Engineer: The target is a glutaredoxin domain-containing protein from an unclassified Corynebacterium.

Target sequence: MTYHATVYSAPGCQRCRITALQLQKMGVDTTTVQIADHPDKAADMRARGELTLPLVEVSDEDGERFRWTDMRKDNLDALKALVNT

Starting antibody Fv, numbered sequentially along each chain: VH: DVQLQESGPSLVKPSQTLSLTCSVTGDSISKQIWSWIRKFPGNRLEYMGYVGNGELIFYNPSLKSRISITRDTSKNQYYLDLNSVTTEDTATYYCANLERDYWGQGTLVTVSA VL: DIVLTQSPATLSVTPGNSVSLSCRASQSVGDDLHWYQQKSHESPRLLIKAASTLVSGIPSRFSGSGSGTDFTLSINSVETEDFGMYFCQQDYGELDTFGGGTKLEIK

Predicted starting complex, target first:
């Protein structure tokens, strides 16, 4: 199972950078994009009351498996476990 | 209003452990990224490492065998321990949150016999 | 380690004149290059993030440009409060690094 992650970032977001590096280290194909280029994602975050970047979306061949905001070690650890199975 | 303040000894002998505390008021250290940075004589800045939410930790590889960064969220403090210091560890030490541009005032630590 | 080389080391300027400070990276850092000011006896202060984004509260006479390996901090019409040290910093790699600094001083 091949996992892909998109990390929605902004200038100066250290937690976005760290999250992207952690995903890359576990072998997840990771793309970092600017949230400003994705107003639909920014609007969805606002609608959910999510105020903190990064927004992380992780998918496989069957669809979205994980979605979270902020830096979440718990979600990174959970994904790492899946990648190693 | 967020304030960071370094505290600890200003003089440490070679081979000892340099231990510093960063006290944070006005924001919680349980979130975000909290760093230690030092400035050597001659204005060279060195990033030492961080502790972040979820207790993610990073250490500068040049210090990795000697450095420990920890936190106590109940006291809203985070800490630097640098083992086996030499005179080359003499520097002004800053605690910082680079995303928010929060910095302590800096504390000069001199390592001398 | 990604090495950041700043030039000139010292820049003497009369207030009212404009200056540019250079920062060159040993490898591409994309836009992950930030500019700090540090005055005597003060902590660093972020001026520009991500090569060109002016930080809220920083005077508009400051601007940043560049991408990849070559970056410039520009100060249009230098004021007396602008004298001090200027550092570039990158966070593209795992390890943040800083340039050696440019001292901006009165001519």
């Amino acid at each position: 199972m091949t996992y892909h992650a998109t990390v929605y970032s902004a200038p100066g977001c250290q937690r976005c950078r760290i999250t992207a590096l952690q995903l890359q280290k576990m072998g997840v194909d990771t793309t970092t994009v600017q949230i400003a280029d994705h107003p639909d994602k920014a609007a969805d975050m606002r609608a959910r009351g999510e105020l903190t970047l990064p927004l992380v979306e992780v998918s496989d061949e069957d669809g979205e498996r994980f979605r979270w905001t902020d830096m979440r070690k718990d979600n990174l650890d959970a994904l790492k476990a899946l990648v190693n199975t | 209003d967020v304030q960071l303040q370094e505290s600890g000894p200003s003089l440490v002998k070679p081979s000892q452990t340099l231990s510093l505390t960063c006290s944070v008021t006005g924001d919680s250290i349980s979130k975000q990224i909290w760093s230690w940075i030092r400035k050597f004589p001659g204005n060279r800045l060195e990033y030492m490492g961080y502790v972040g939410n979820g207790e993610l930790i990073f250490y500068n590889p040049s210090l990795k065998s000697r450095i420990s960064i920890t936190r106590d969220t109940s006291k809203n403090q985070y800490y630097l321990d640098l083992n086996s210091v030499t005179t080359e560890d003499t520097a002004t030490y800053y605690c910082a949150n680079l995303e928010r541009d929060y910095w302590g005032q800096g504390t000069l630590v001199t390592v001398s016999a | 380690d990604i090495v950041l080389t700043q030039s000139p080391a010292t820049l003497s300027v009369t207030p009212g004149n404009s200056v540019s400070l250079s920062c060159r990276a040993s490898q591409s850092v994309g836009d992950d290059l930030h500019w700090y000011q540090q005055k005597s006896h003060e902590s660093p202060r972020l001026l520009i993030k991500a090569a060109s984004t002016l930080v809220s509260g920083i005077p508009s006479r400051f601007s940043g440009s560049g991408s990849g390996t070559d970056f410039t901090l520009s100060i249009n019409s230098v004021e007396t409060e602008d004298f001090g040290m200027y550092f570039c910093q990158q966070d593209y790699g795992e390890l943040d690094t800083f340039g050696g600094g440019t001292k901006l001083e009165i001519k």

All structures and binding effects here are computed, not measured.

Step 1 is heavy G52R. What happens?

Analyst: Predicted affinity decreases sharply. Heavy G52, in CDR-H2, only grazes target M71, and with arginine the antibody has no reliable placement on the target. There may be no room for a long side chain here. The starting design remains the template, the best design so far, on which each step builds.

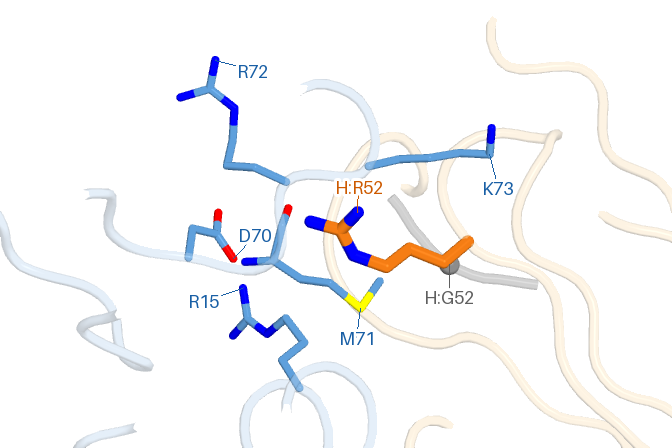
Heavy G52R laid onto the earlier pose near target R15, D70 and M71, with the old side chain gray, the new one orange and target residues blue. Dashes in these pictures mark polar contacts in a single prediction; only those that persist from model to model count as bonds in the text.

Engineer: What about heavy E99S, in CDR-H3?

Analyst: Predicted affinity is essentially unchanged. The glutamate packs on target C13 and Q14, hydrogen bonds to the backbone of Q14 and R15, and forms a salt bridge with R15. With serine the antibody sits differently, and the residue only brushes target Q24, K25 and G27. Because the pose changes, the tie doesn't show that the original contacts are dispensable. The template keeps E99.

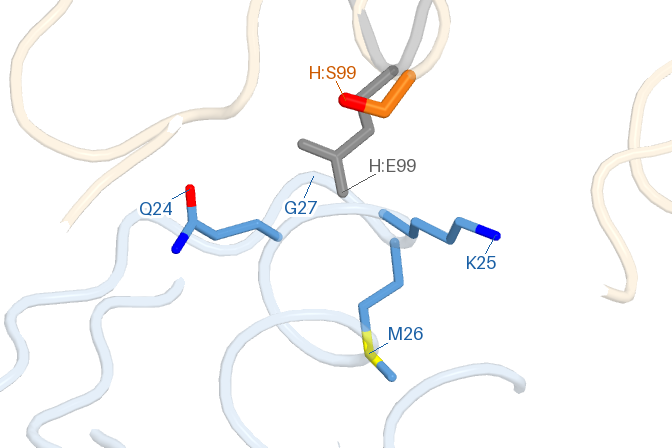
Heavy E99S near target Q24, K25 and G27, with the old binder laid onto the new pose.

Engineer: And heavy N53T, in CDR-H2?

Analyst: The modelled interaction gets weaker. Asparagine packs against M71, in a target loop, and hydrogen bonds to its backbone. Threonine keeps the packing but loses the bond, perhaps because its hydroxyl doesn't reach as far as the amide. N53 stays.

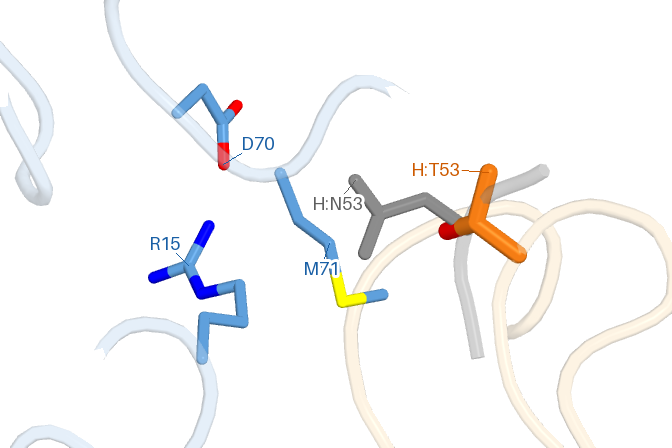
Heavy N53T beside target R15, D70 and M71.

Engineer: Step 4 is heavy E55D, in the same loop.

Analyst: Predicted affinity increases, and this becomes the template. Both acids barely reach target K73, so the local contacts don't explain it. Elsewhere, heavy K31 gains a salt bridge with target D70, while heavy E99 loses its hydrogen bond to the R15 backbone. The shorter side chain may act indirectly, through how the loops settle.

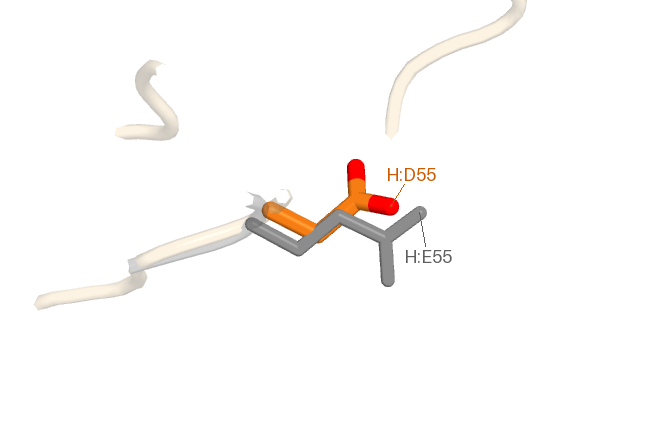
Heavy E55D, with no target residue close enough to be drawn.

Engineer: How does heavy E99F fare?

Analyst: It weakens the modelled interaction and is dropped. Phenylalanine cannot reproduce the glutamate's hydrogen bonding to target Q14 or its salt bridge with R15. The antibody again takes a different pose, with the ring against target Q24 and K25. Together with the serine result, this suggests that glutamate helps set where the antibody sits.

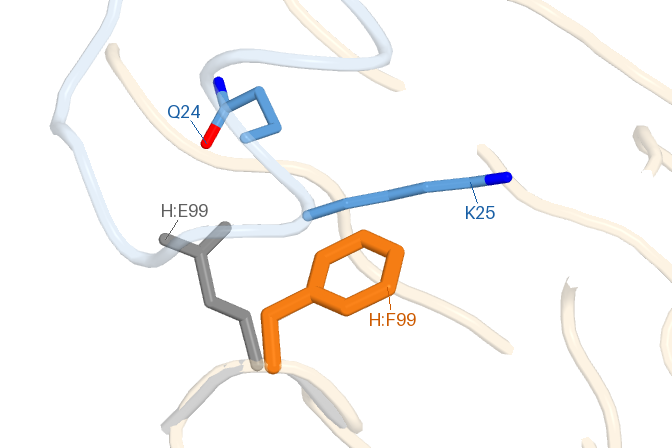
Heavy E99F beside target Q24 and K25, with the old binder laid onto the new pose.

Engineer: Step 6 pairs heavy G52L with heavy G54R.

Analyst: Predicted affinity falls steeply, so the template keeps both glycines. They make only glancing contact, G52 with target M71 and G54 with K73, yet the double mutant has no dependable pose. Added bulk could distort CDR-H2, and arginine could repel K73, but the two effects can't be separated.

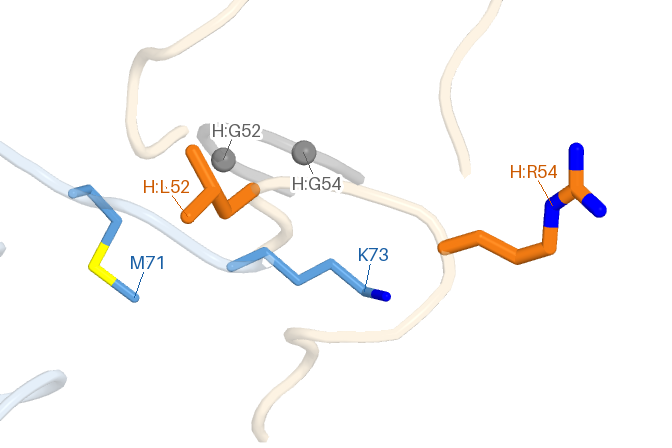
Heavy G52L and G54R near target M71 and K73.

Engineer: What does heavy Y50W do?

Analyst: The modelled interaction weakens. Both rings pack on I18, in a target helix, so the larger one finds no new partner. Meanwhile, light A50 loses its packing on target P11. Tryptophan may nudge the antibody enough to loosen that separate contact. Tyrosine is retained.

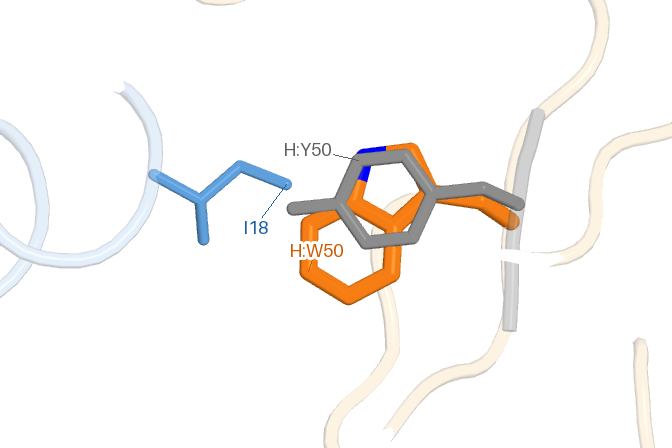
Heavy Y50W against target I18.

Engineer: Next, heavy G52L with light Y92G.

Analyst: The modelled interaction gets much weaker, and neither mutation is kept. Light Y92, in CDR-L3, lightly touches target R17 and L21, just as heavy G52 does M71. With both changed, no trustworthy pose emerges. Every variant replacing G52 has had this result, which fits a need for glycine there, and the effect of Y92G alone is unknown.

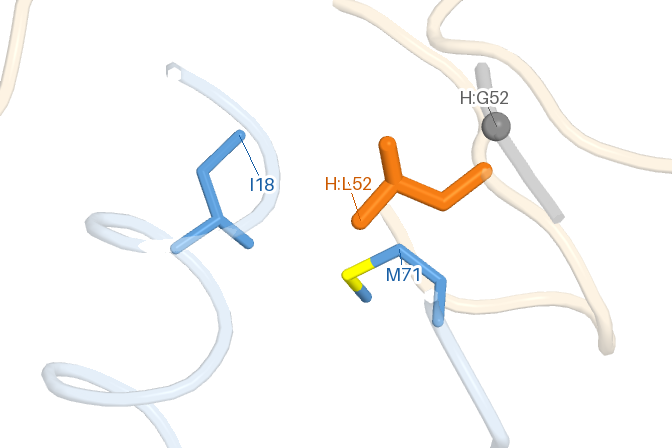
Heavy G52L near target I18 and M71.

Engineer: Step 9 is light E94R, in CDR-L3.

Analyst: Predicted affinity drops a long way. The glutamate forms a salt bridge with target K25, whereas the arginine variant has no convincing placement. Reversing the charge probably turns attraction into repulsion along a helix that also carries R17. E94 stays.

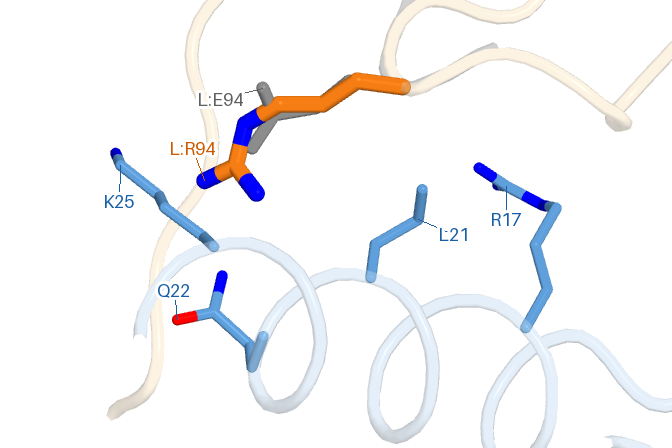
Light E94R near target R17, L21, Q22 and K25.

Engineer: And light D91Q, in that same loop?

Analyst: The modelled interaction gets stronger, giving a new template. Aspartate packs on target R17, hydrogen bonds to it through the backbone, and forms a salt bridge with it. Glutamine keeps the packing and the backbone bond but gives up the salt bridge, while heavy E99 regains its bond to the target R15 backbone. That recovery may contribute. Either way, this position doesn't appear to need a charge.

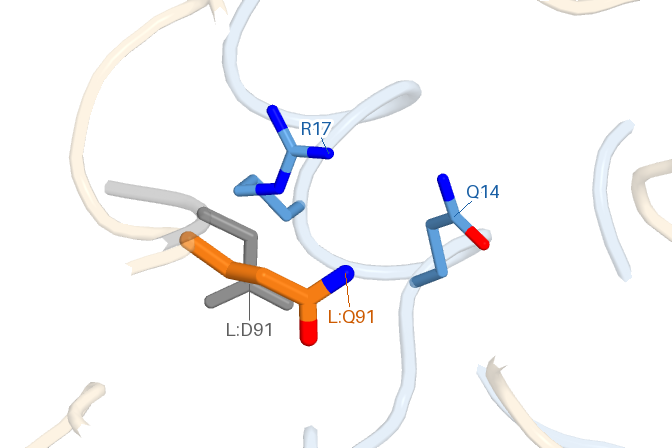
Light D91Q beside target Q14 and R17.

Engineer: What happens with heavy N53D?

Analyst: Predicted affinity decreases, so the template is unchanged. Asparagine now hydrogen bonds to target D70 as well as to the M71 backbone, and packs on M71. Aspartate only skims M71, R72 and K73. The salt bridge from heavy K31 to D70 also goes, as does the packing of heavy Q32 on target R15. Aspartate has a similar shape but lacks the amide's hydrogen bond donor, and its charge likely repels D70.

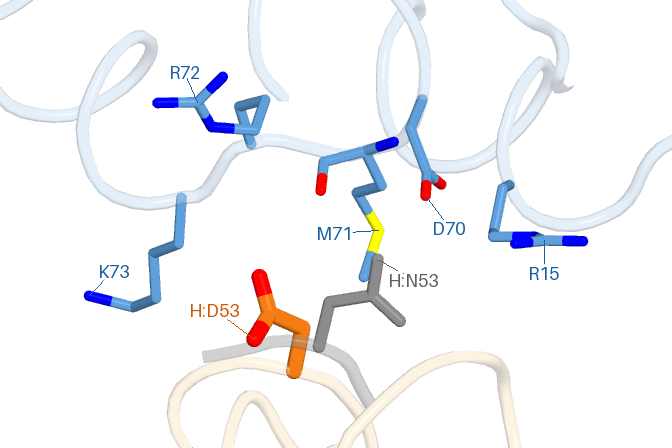
Heavy N53D near target R15, D70, M71, R72 and K73.

Engineer: Step 12 combines heavy N53S and heavy G54L.

Analyst: The modelled interaction is far weaker, and the pair is discarded. The antibody moves to another pose, where serine has no consistent target contact in place of asparagine's bonds to D70 and M71. Position 54 goes from grazing target K73 to packing on I35 and A42, with a backbone hydrogen bond to R46. Those contacts apparently don't compensate, though neither mutation can be blamed alone.

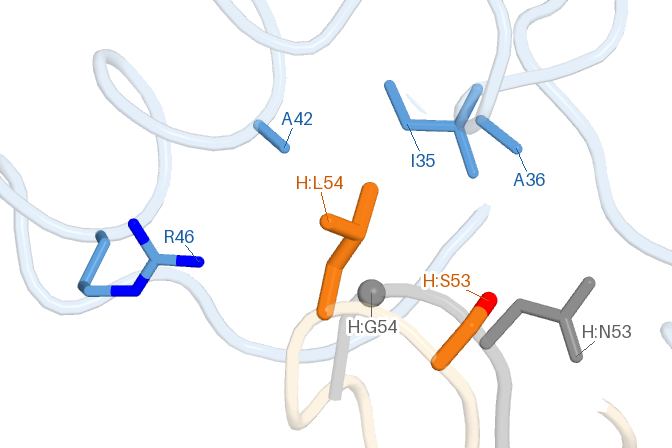
Heavy N53S and G54L, with target I35, A36, A42 and R46 drawn and the old binder laid onto the new pose.

Engineer: How about heavy K31R with heavy L56M?

Analyst: Predicted affinity rises, and both enter the template. In CDR-H1, arginine keeps lysine's salt bridge with target D70 and adds a hydrogen bond to target T52, although it also lies near the like charge of R15. In CDR-H2, methionine keeps leucine's packing on target M71 and K73 but loses that on Q22. Arginine's broad guanidinium group can serve several partners, which is a plausible source of the gain, but the credit belongs to the pair.

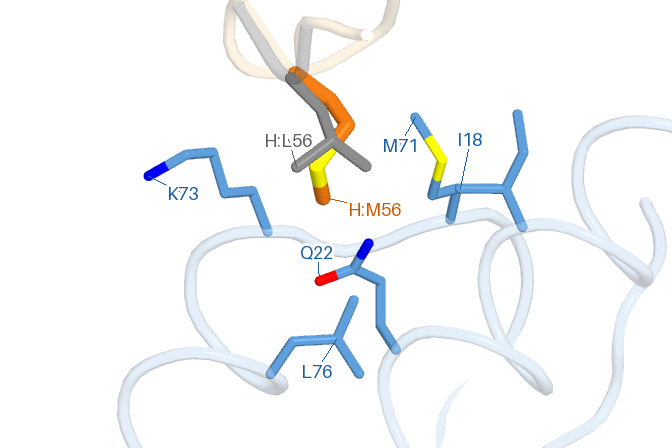
Heavy L56M among target I18, Q22, M71, K73 and L76.

Engineer: Step 14 is heavy I33Y with heavy M56V.

Analyst: There is a large decrease in predicted affinity, and no reliable pose. Heavy I33, in CDR-H1, nestles among target Q14, R15, I18 and M71, while M56 lies against M71 and K73. Tyrosine may be too large for the first site and valine too short for the second, but their shares are unknown. Neither is carried forward.

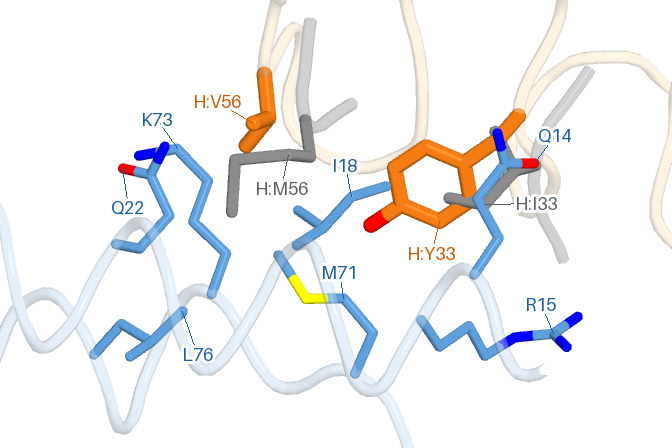
Heavy I33Y and M56V near target Q14, R15, I18, M71 and K73.

Engineer: And heavy E99L?

Analyst: The modelled interaction weakens greatly, with no well-defined pose. Leucine's side chain can neither hydrogen bond to the backbone of target Q14 and R15 nor pair with R15's charge. Serine, phenylalanine and leucine all fail to hold the original pose, which supports an anchoring role for glutamate, though the contacts don't explain why their outcomes differ so much. E99 remains.

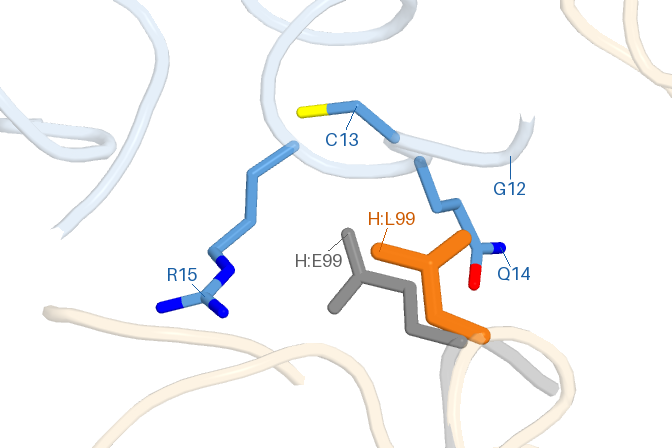
Heavy E99L laid onto the earlier pose near target G12, C13, Q14 and R15.

Engineer: Step 16 is light D96P, in CDR-L3.

Analyst: Predicted affinity increases, so proline joins the template. It only just touches target Q14, and aspartate's salt bridge with R17 is gone, but the neighbors rearrange. Light Q91 and G93 lose their backbone hydrogen bonds to R17, light Y92 gains one and packs on R17, and Q91 now packs on Q14. Proline restricts the backbone, so it may favor a loop shape that fits this helix better.

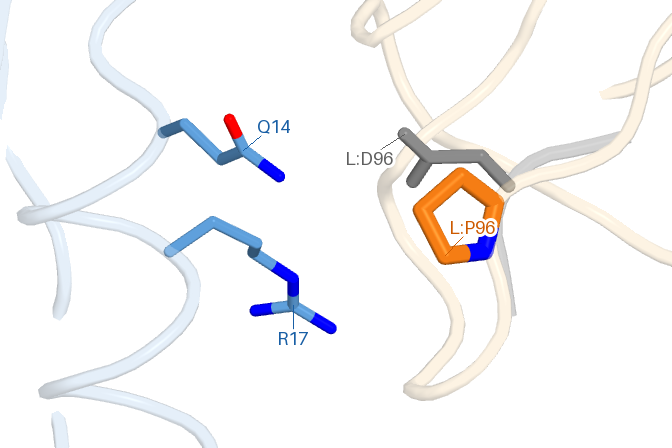
Light D96P near target Q14 and R17.

Engineer: What about heavy I33A with heavy G54D?

Analyst: The modelled interaction gets much weaker, and the template stands. Alanine merely brushes target I18, giving up isoleucine's packing on Q14, R15, I18 and M71. Aspartate packs on target K73, which glycine only grazed, but sits near the like charge of D74. Heavy M56 gains packing on target Q22 and L76, and heavy L98 on Q14. However, heavy Y47 loses its hydrogen bond to Q14, heavy E99 its packing on R15, and light T53 its packing on P11. A hollow at position 33 and repulsion at 54 could both contribute.

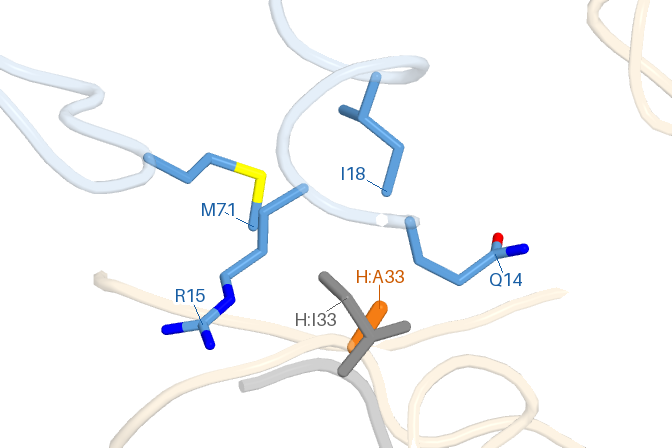
Heavy I33A near target Q14, R15, I18 and M71.

Engineer: Step 18 is light G93A, in CDR-L3.

Analyst: Predicted affinity holds about level. Glycine and alanine both barely meet target L21, and light Q91 loses its packing on Q14. The methyl group seems tolerated without adding anything, so glycine stays.

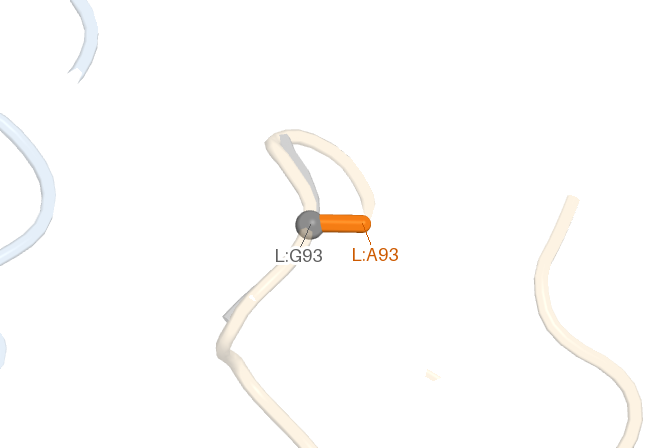
Light G93A, with no target residue close enough to be drawn.

Engineer: Which design comes out best overall?

Analyst: The template from step 16, carrying heavy K31R, E55D and L56M with light D91Q and D96P. Its predicted affinity is far higher than the starting design's, and its interface is modelled with confidence.

Final sequence: VH: DVQLQESGPSLVKPSQTLSLTCSVTGDSISRQIWSWIRKFPGNRLEYMGYVGNGDMIFYNPSLKSRISITRDTSKNQYYLDLNSVTTEDTATYYCANLERDYWGQGTLVTVSA VL: DIVLTQSPATLSVTPGNSVSLSCRASQSVGDDLHWYQQKSHESPRLLIKAASTLVSGIPSRFSGSGSGTDFTLSINSVETEDFGMYFCQQQYGELPTFGGGTKLEIK

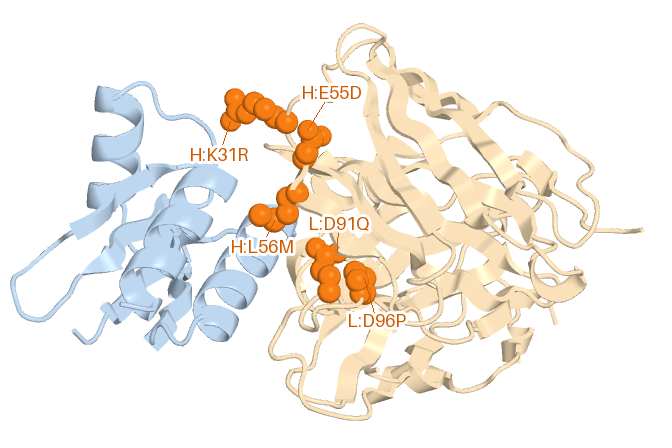
The whole final complex, with the target pale blue, the binder pale orange and side chains that differ from the start as orange spheres.

Engineer: So what does this target want from a binder?

Analyst: The predictions favor a hydrophobic center with well-placed polar partners around it. Heavy I33 fits between target Q14, R15, I18 and M71, supported by heavy Y50 on I18 and heavy M56 on M71 and K73. The target's basic helix suits glutamates at heavy 99, for R15 and the nearby backbone, and at light 94, for K25. Its D70 and M71 loop suits an amide at heavy 53 and a positive side chain at heavy 31. Heavy Y47 hydrogen bonds to Q14, and light K49, A50 and T53 cover P11.

Not every salt bridge is worth keeping. Near target R17, the predictions prefer glutamine at light 91 and proline at light 96 to aspartates, with light Y92 making the contact. They also prefer aspartate to glutamate at heavy 55, which hardly touches the target.

They disfavor bulk at heavy 52, tryptophan at heavy 50, threonine or aspartate at heavy 53, hydrophobic replacements at heavy 99 and a positive charge at light 94. Keeping heavy I33 and G54 also looks prudent, although those were only changed alongside other mutations.